Student: The target is a bacterial DNA-binding transcriptional regulator of the PadR family.

Target sequence: MRINEFFSSFIKIHILHHCEKEEIYGVWMMEELKEHGYKISPGSLYPMLKNLEEKGLIRSRVEQIGKVKRKFYRITSKGKKELFAAKAKLKELIGEILSK

Starting minibinder: SLEEARKRVYKAMDELLFKEFLKYLEEEGITSPEELAKAYKKYRQARNLMHWAIDVTLEEMAEEANQ

Backbone model:
């Protein structure tokens, strides 16, 4: 597996994980990723969110907050299945490591 | 303990990620100090996200064991 693919997989897991727990928005996600040691620009994050929505893994709604419109994202049923599969694979690897 | 498990998993997964990083450097022909520094920064960021994913997953496994 190439390191760029490895990187993209963990970013996706991070986004889907939080979208499953609550509705999130772009600025919030940038701060969340920064808290975990990854500084992501809007120019990198928003195309990733768009791609996840195009794949049907998340969906968005627009809400008016004062004078500003904000896009909120939540996980879909398809997104939950993909997140579960990714976490299941990681649990399997962890189990193998700990059994040795 | 959960802390001991985390350390063991971190070590094993860090080794796997670092091997992939070395393959990436070789495949891309990255040899200049400037390119190496950029590549290493990306490696560190990937490692941090991997550690987060491990933490979340270990916590879920621990919660499942308590049910």
């Amino acid at each position: 597996m190439r390191i760029n693919e490895f990187f993209s997989s963990f970013i996706k897991i991070h986004i889907l994980h939080h979208c499953e727990k609550e509705e999130i928005y772009g600025v919030w996600m940038m701060e969340e990723l920064k808290e975990h040691g990854y500084k992501i620009s809007p120019g990198s994050l928003y195309p990733m969110l768009k791609n996840l929505e195009e794949k049907g893994l998340i969906r968005s709604r627009v809400e008016q907050i004062g004078k500003v419109k904000r896009k909120f994202y939540r996980i879909t049923s398809k997104g939950k299945k993909e997140l579960f599969a990714a976490k299941a694979k990681l649990k399997e690897l962890i189990g193998e490591i700990l059994s040795k | 303990s959960l802390e001991e498990a985390r350390k063991r998993v971190y070590k094993a997964m860090d080794e796997l990620l670092f091997k992939e990083f070395l393959k990436y450097l070789e495949e891309e022909g990255i040899t200049s100090p400037e390119e190496l520094a950029k590549a290493y920064k990306k490696y560190r960021q990937a490692r941090n996200l991997m550690h987060w994913a491990i933490d979340v997953t270990l916590e879920e496994m621990a919660e499942e064991a308590n049910q």

All structures and mutation effects here are computed predictions, not measurements.

The first round is A53F. What happens?

Tutor: A53, in the binder's second helix, rests against the target's F10. With phenylalanine, predicted binding is stronger, and this design becomes the parent. The ring keeps F10 and reaches target I13, A86, K87 and L90, probably filling a largely hydrophobic hollow that alanine leaves empty.

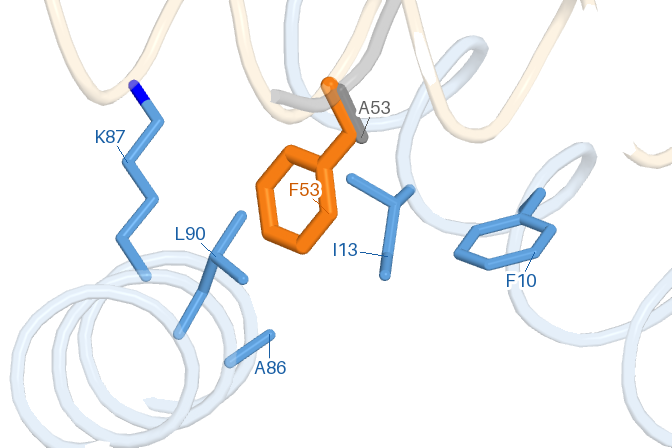
A53F beside target F10, I13, A86, K87 and L90, with the old side chain gray, the new one orange and target residues blue. Only one of the repeated predictions is pictured each time, with dashes for its possible hydrogen bonds; the text goes by what most predictions agree on, which may be fewer bonds.

Student: What about V9T with M50W?

Tutor: V9, in the first helix, touches target I94, I97 and L98, while M50, in the second, meets F10. Predicted binding is much weaker, so both are dropped. T9 keeps only I94, and W50 adds target L90. A hydroxyl may suit the greasy patch poorly, or tryptophan may be too bulky; the pair cannot tell us which.

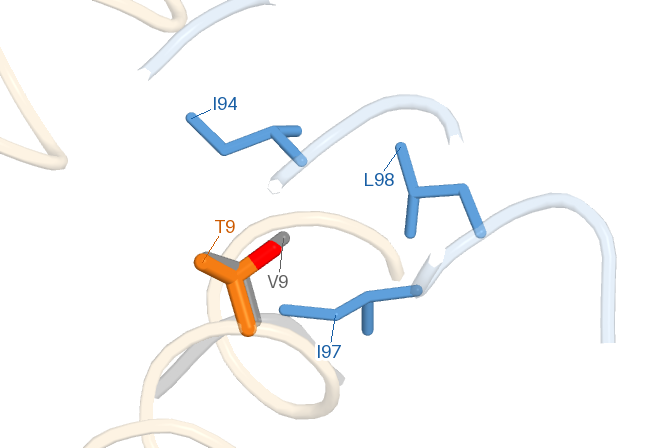
V9T with target I94, I97 and L98.

Student: And V56A?

Tutor: V56, in the second helix, leans on target H17. Shortening it makes predicted binding much weaker, and valine stays. Alanine has no lasting contact, and the binder's W52 loses target I13, suggesting that valine both covers H17 and supports the nearby tryptophan.

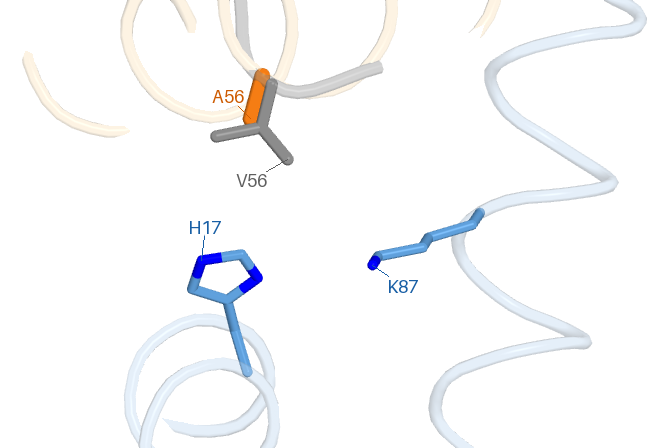
V56A with target H17 and K87.

Student: How do L17V and T57E fare together?

Tutor: L17, in the first helix, contacts target F6; T57, in the second, lies against L90, K91 and I94. The pair is discarded, with far weaker predicted binding. V17 still reaches F6. E57 forms a salt bridge with target K91 but loses I94, and the binder's W52 and F53 shed some packing. A charge beside hydrophobic residues may cost more than the bridge repays, though the shorter V17 could also be responsible.

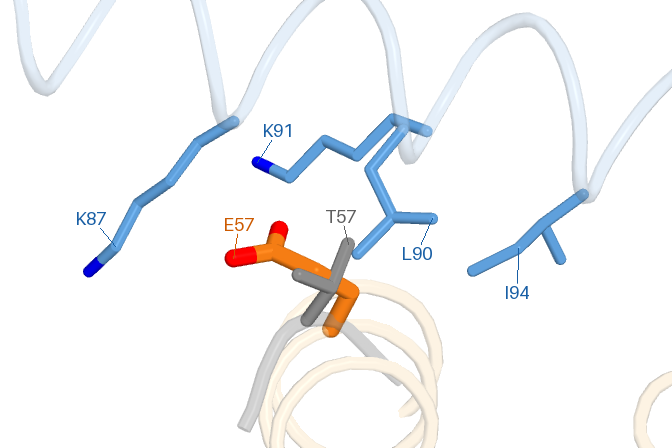
T57E with target K87, L90, K91 and I94.

Student: What do R8H and W52Y do?

Tutor: R8, in the first helix, touches target L98 and hydrogen-bonds to its backbone. W52 sits among target I13, H14, H17 and H36. Again predicted binding is much weaker, and the parent stands. H8 bonds to the backbone of target I97 instead, while Y52 keeps only H14 and H36. The binder's F53 and V56 also lose contacts. The smaller ring may underfill this site, but neither mutation is tested alone.

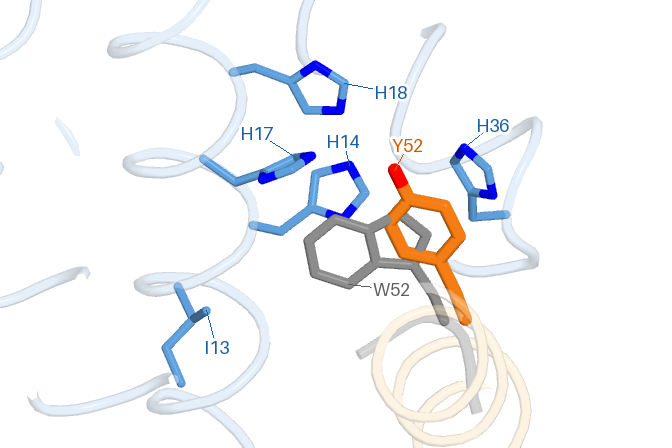
W52Y with target I13, H14, H17 and H36.

Student: Next is E28D.

Tutor: E28, late in the first helix, has no consistent target contact in this parent. Predicted binding is essentially unchanged, so the mutation is left out. Aspartate finds no partner either, which probably explains it.

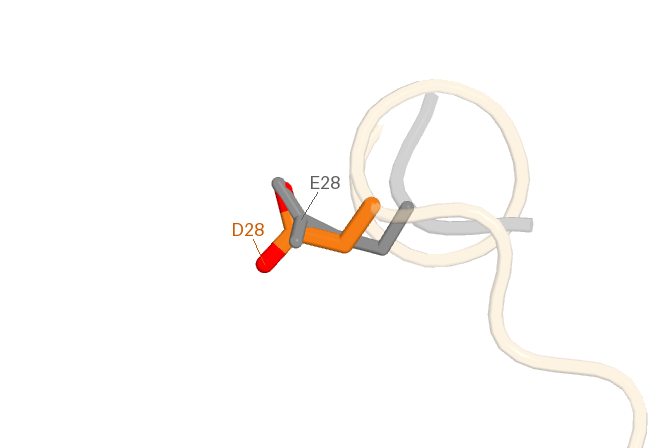
E28D, with no target residue close enough to draw.

Student: What about A46L?

Tutor: A46, in the second helix, faces target F7. Leucine leaves predicted binding about the same and is not kept. It additionally reaches target I3, F6 and F10, so there seems to be room, but extra contacts need not bring a gain.

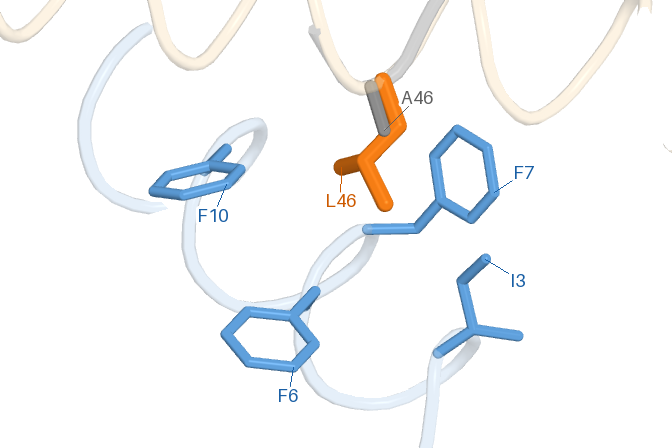
A46L with target I3, F6, F7 and F10.

Student: And Y24A?

Tutor: Y24, in the first helix, lies on target I3. Predicted binding holds level, and the parent is retained. Alanine still touches I3, and the binder's L17 and F21 gain contacts, perhaps compensating for the missing ring.

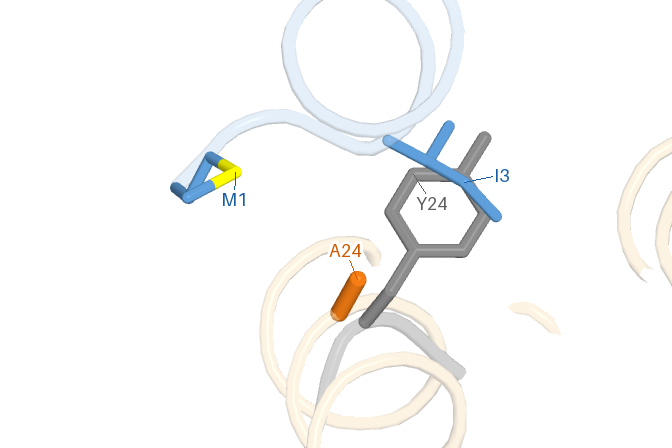
Y24A near target M1 and I3, with the old binder laid onto the new pose.

Student: What if L17F accompanies E28D?

Tutor: L17 touches target F6, and E28 has no steady partner. Together the mutations give stronger predicted binding, and both join A53F in the parent. F17 spans target F6 and F10. D28 now nestles against target M1, R2 and I3, hydrogen-bonding to the backbone of R2 and I3, and the binder's F21 gains F6 and F7. Since E28D alone was neutral, L17F seems needed, perhaps settling the helix where aspartate can reach the backbone. Whether it would suffice alone is unknown.

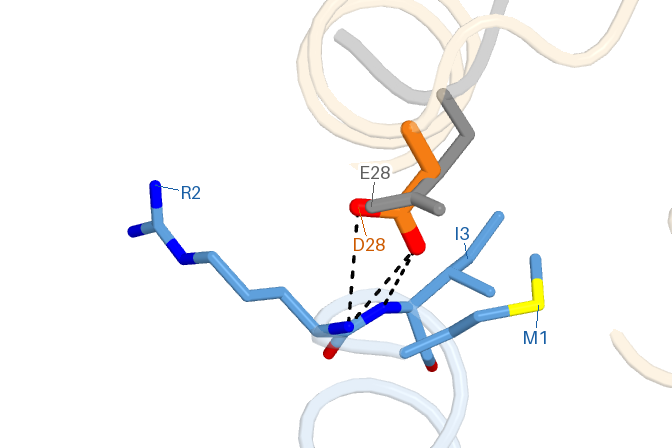
E28D near target M1, R2 and I3, with the old binder laid onto the new pose.

Student: How about R8Y with L25M?

Tutor: R8 now bonds to the backbone of target I97 and K100 and touches L98; L25, further along the first helix, meets I3. Predicted binding is weaker, so neither is adopted. M25 keeps I3, whereas Y8 rests on I97 without those hydrogen bonds. Their loss is a plausible cause, although methionine may contribute.

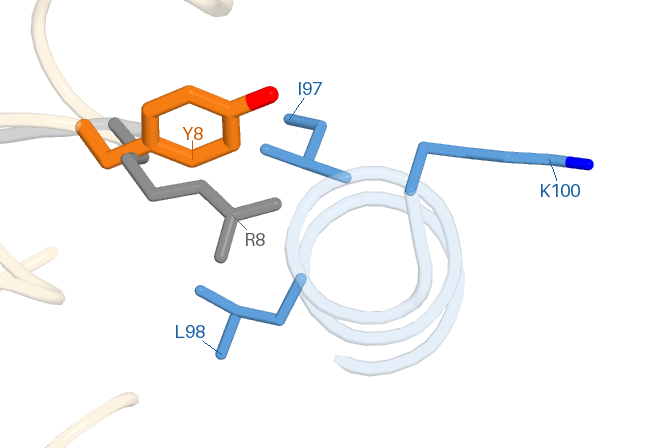
R8Y with target I97, L98 and K100.

Student: What does Y24A do in this parent?

Tutor: Here Y24 covers target R2, I3 and F6. Even so, predicted binding hardly moves, and tyrosine stays. Alanine retains only I3, while the binder's Y43 picks up F6, so the ring appears dispensable.

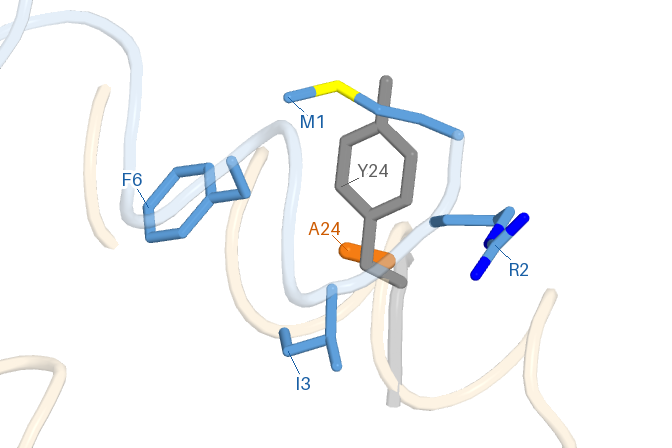
Y24A with target M1, R2, I3 and F6.

Student: And Y24A combined with T57V?

Tutor: Y24 has those same partners, and T57 meets target L90, K91 and I94. Predicted binding is similar to that of the parent, which remains. A24 touches I3 and F6; V57 keeps threonine's partners and adds target K87. Valine has much the same shape, suggesting that threonine's hydroxyl is unnecessary.

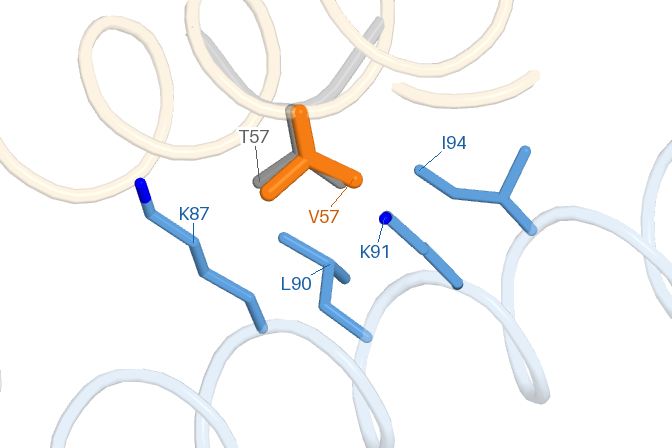
T57V with target K87, L90, K91 and I94.

Student: What about Y24L with T57A?

Tutor: Starting from the same contacts, there is no real change in predicted binding, and neither is kept. L24 preserves tyrosine's partners. A57 holds only target L90, which the binder's I54 now also touches. Losing I94 here is tolerable, so that loss alone probably does not explain the round containing T57E.

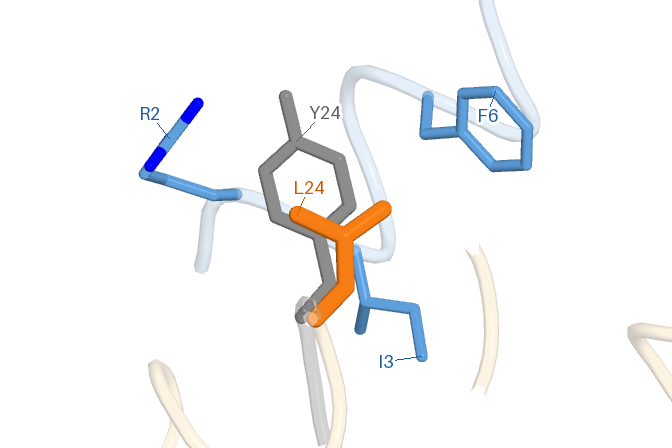
Y24L with target R2, I3 and F6.

Student: Next comes Y43A.

Tutor: Y43, in the second helix, only grazes target F7. Predicted binding stays about where it was, as does the parent. Alanine sits against F7, so the large side chain seems to add little.

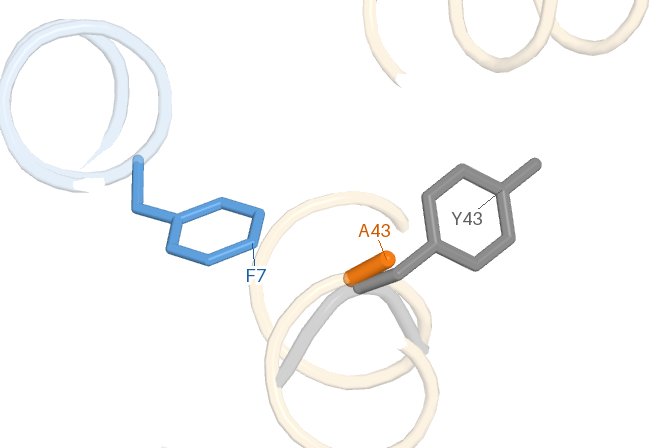
Y43A with target F7.

Student: And K7R?

Tutor: K7, in the first helix, makes no sustained contact with the target. The swap is neutral for predicted binding and is set aside. Arginine keeps the charge and likewise finds no partner.

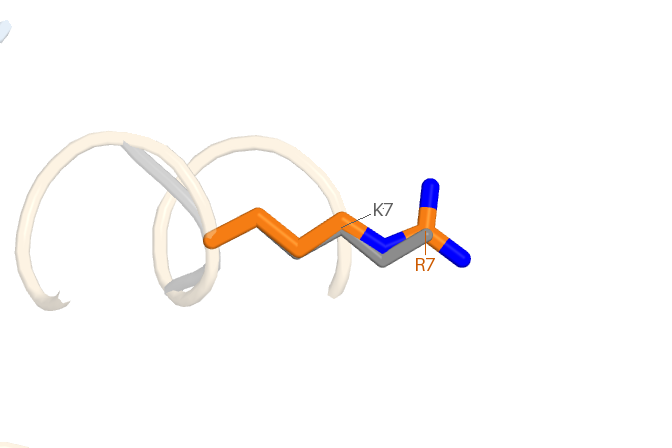
K7R, with no target residue near enough to show.

Student: What happens with F21A?

Tutor: F21, in the first helix, contacts target I3, F6 and F7. Predicted binding is about the same, and the parent carries on. Alanine merely brushes those residues, and the contacts do not explain why losing the ring costs so little.

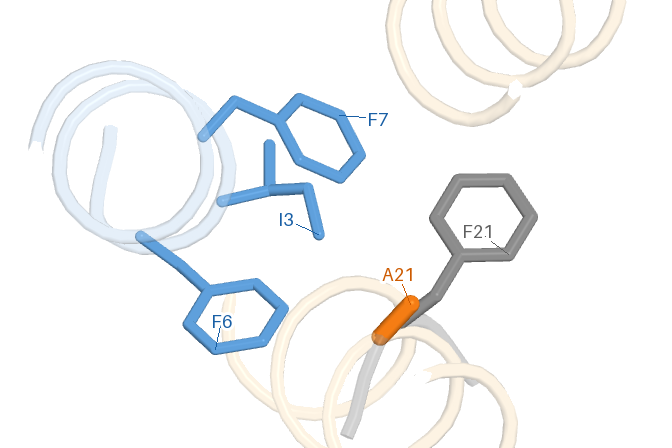
F21A with target I3, F6 and F7.

Student: How about Y24A with K42E?

Tutor: Y24 touches target R2, I3 and F6, and K42, in the second helix, touches F7. Neither is carried forward, as predicted binding is comparable. A24 keeps R2 and I3; E42 keeps F7 and hydrogen-bonds to target Y38. That bond may simply replace one with water.

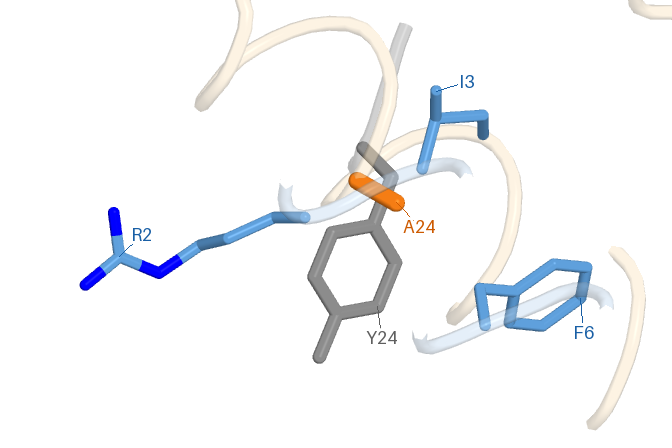
Y24A with target R2, I3 and F6.

Student: And L2M?

Tutor: L2, at the start of the first helix, has no stable target contact. Methionine makes no appreciable difference to predicted binding and is not adopted. It presumably matters little because it also stays off the interface.

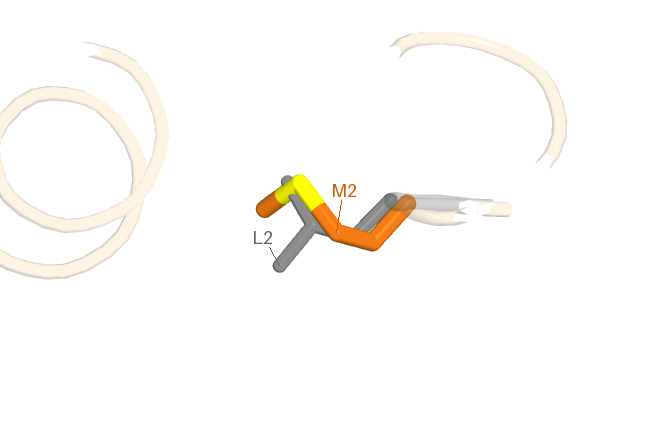
L2M, with no target residue within drawing range.

Student: Which design is best overall?

Tutor: The one carrying L17F, E28D and A53F, whose predicted binding is much stronger than at the start, with a confidently modelled interface.

Final sequence: SLEEARKRVYKAMDELFFKEFLKYLEEDGITSPEELAKAYKKYRQARNLMHWFIDVTLEEMAEEANQ

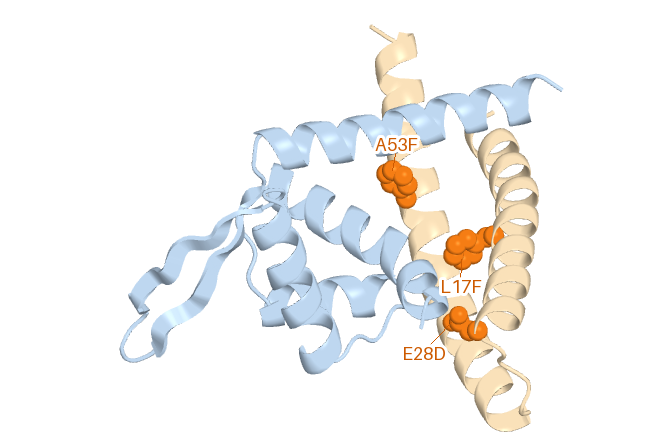
The final complex, with the target pale blue, the binder pale orange and side chains that differ from the start as orange spheres.

Student: What does this target want from a binder?

Tutor: The predictions favor aromatic and hydrophobic packing around target F10, I13, H17 and L90. The clearest evidence is for phenylalanine at binder position 53 and valine rather than alanine at 56. They also favor the binder's F17 and D28 together, the ring against target F6 and F10 and the aspartate at the backbone of R2 and I3.

Paired mutations suggest, less firmly, keeping the binder's W52 among the target histidines, V9 against target I94, I97 and L98, and R8 bonded to the backbone near the target's C-terminus. Binder positions 21, 24, 43 and 57 tolerate alanine, and extra bulk at 46 brings no predicted gain.

Avoid V56A, and be wary of smaller side chains at binder positions 17 and 52, polarity at 9, tryptophan at 50, a negative charge at 57 or a ring at 8. Each belongs to a pair with weaker predicted binding, though its own share is unresolved.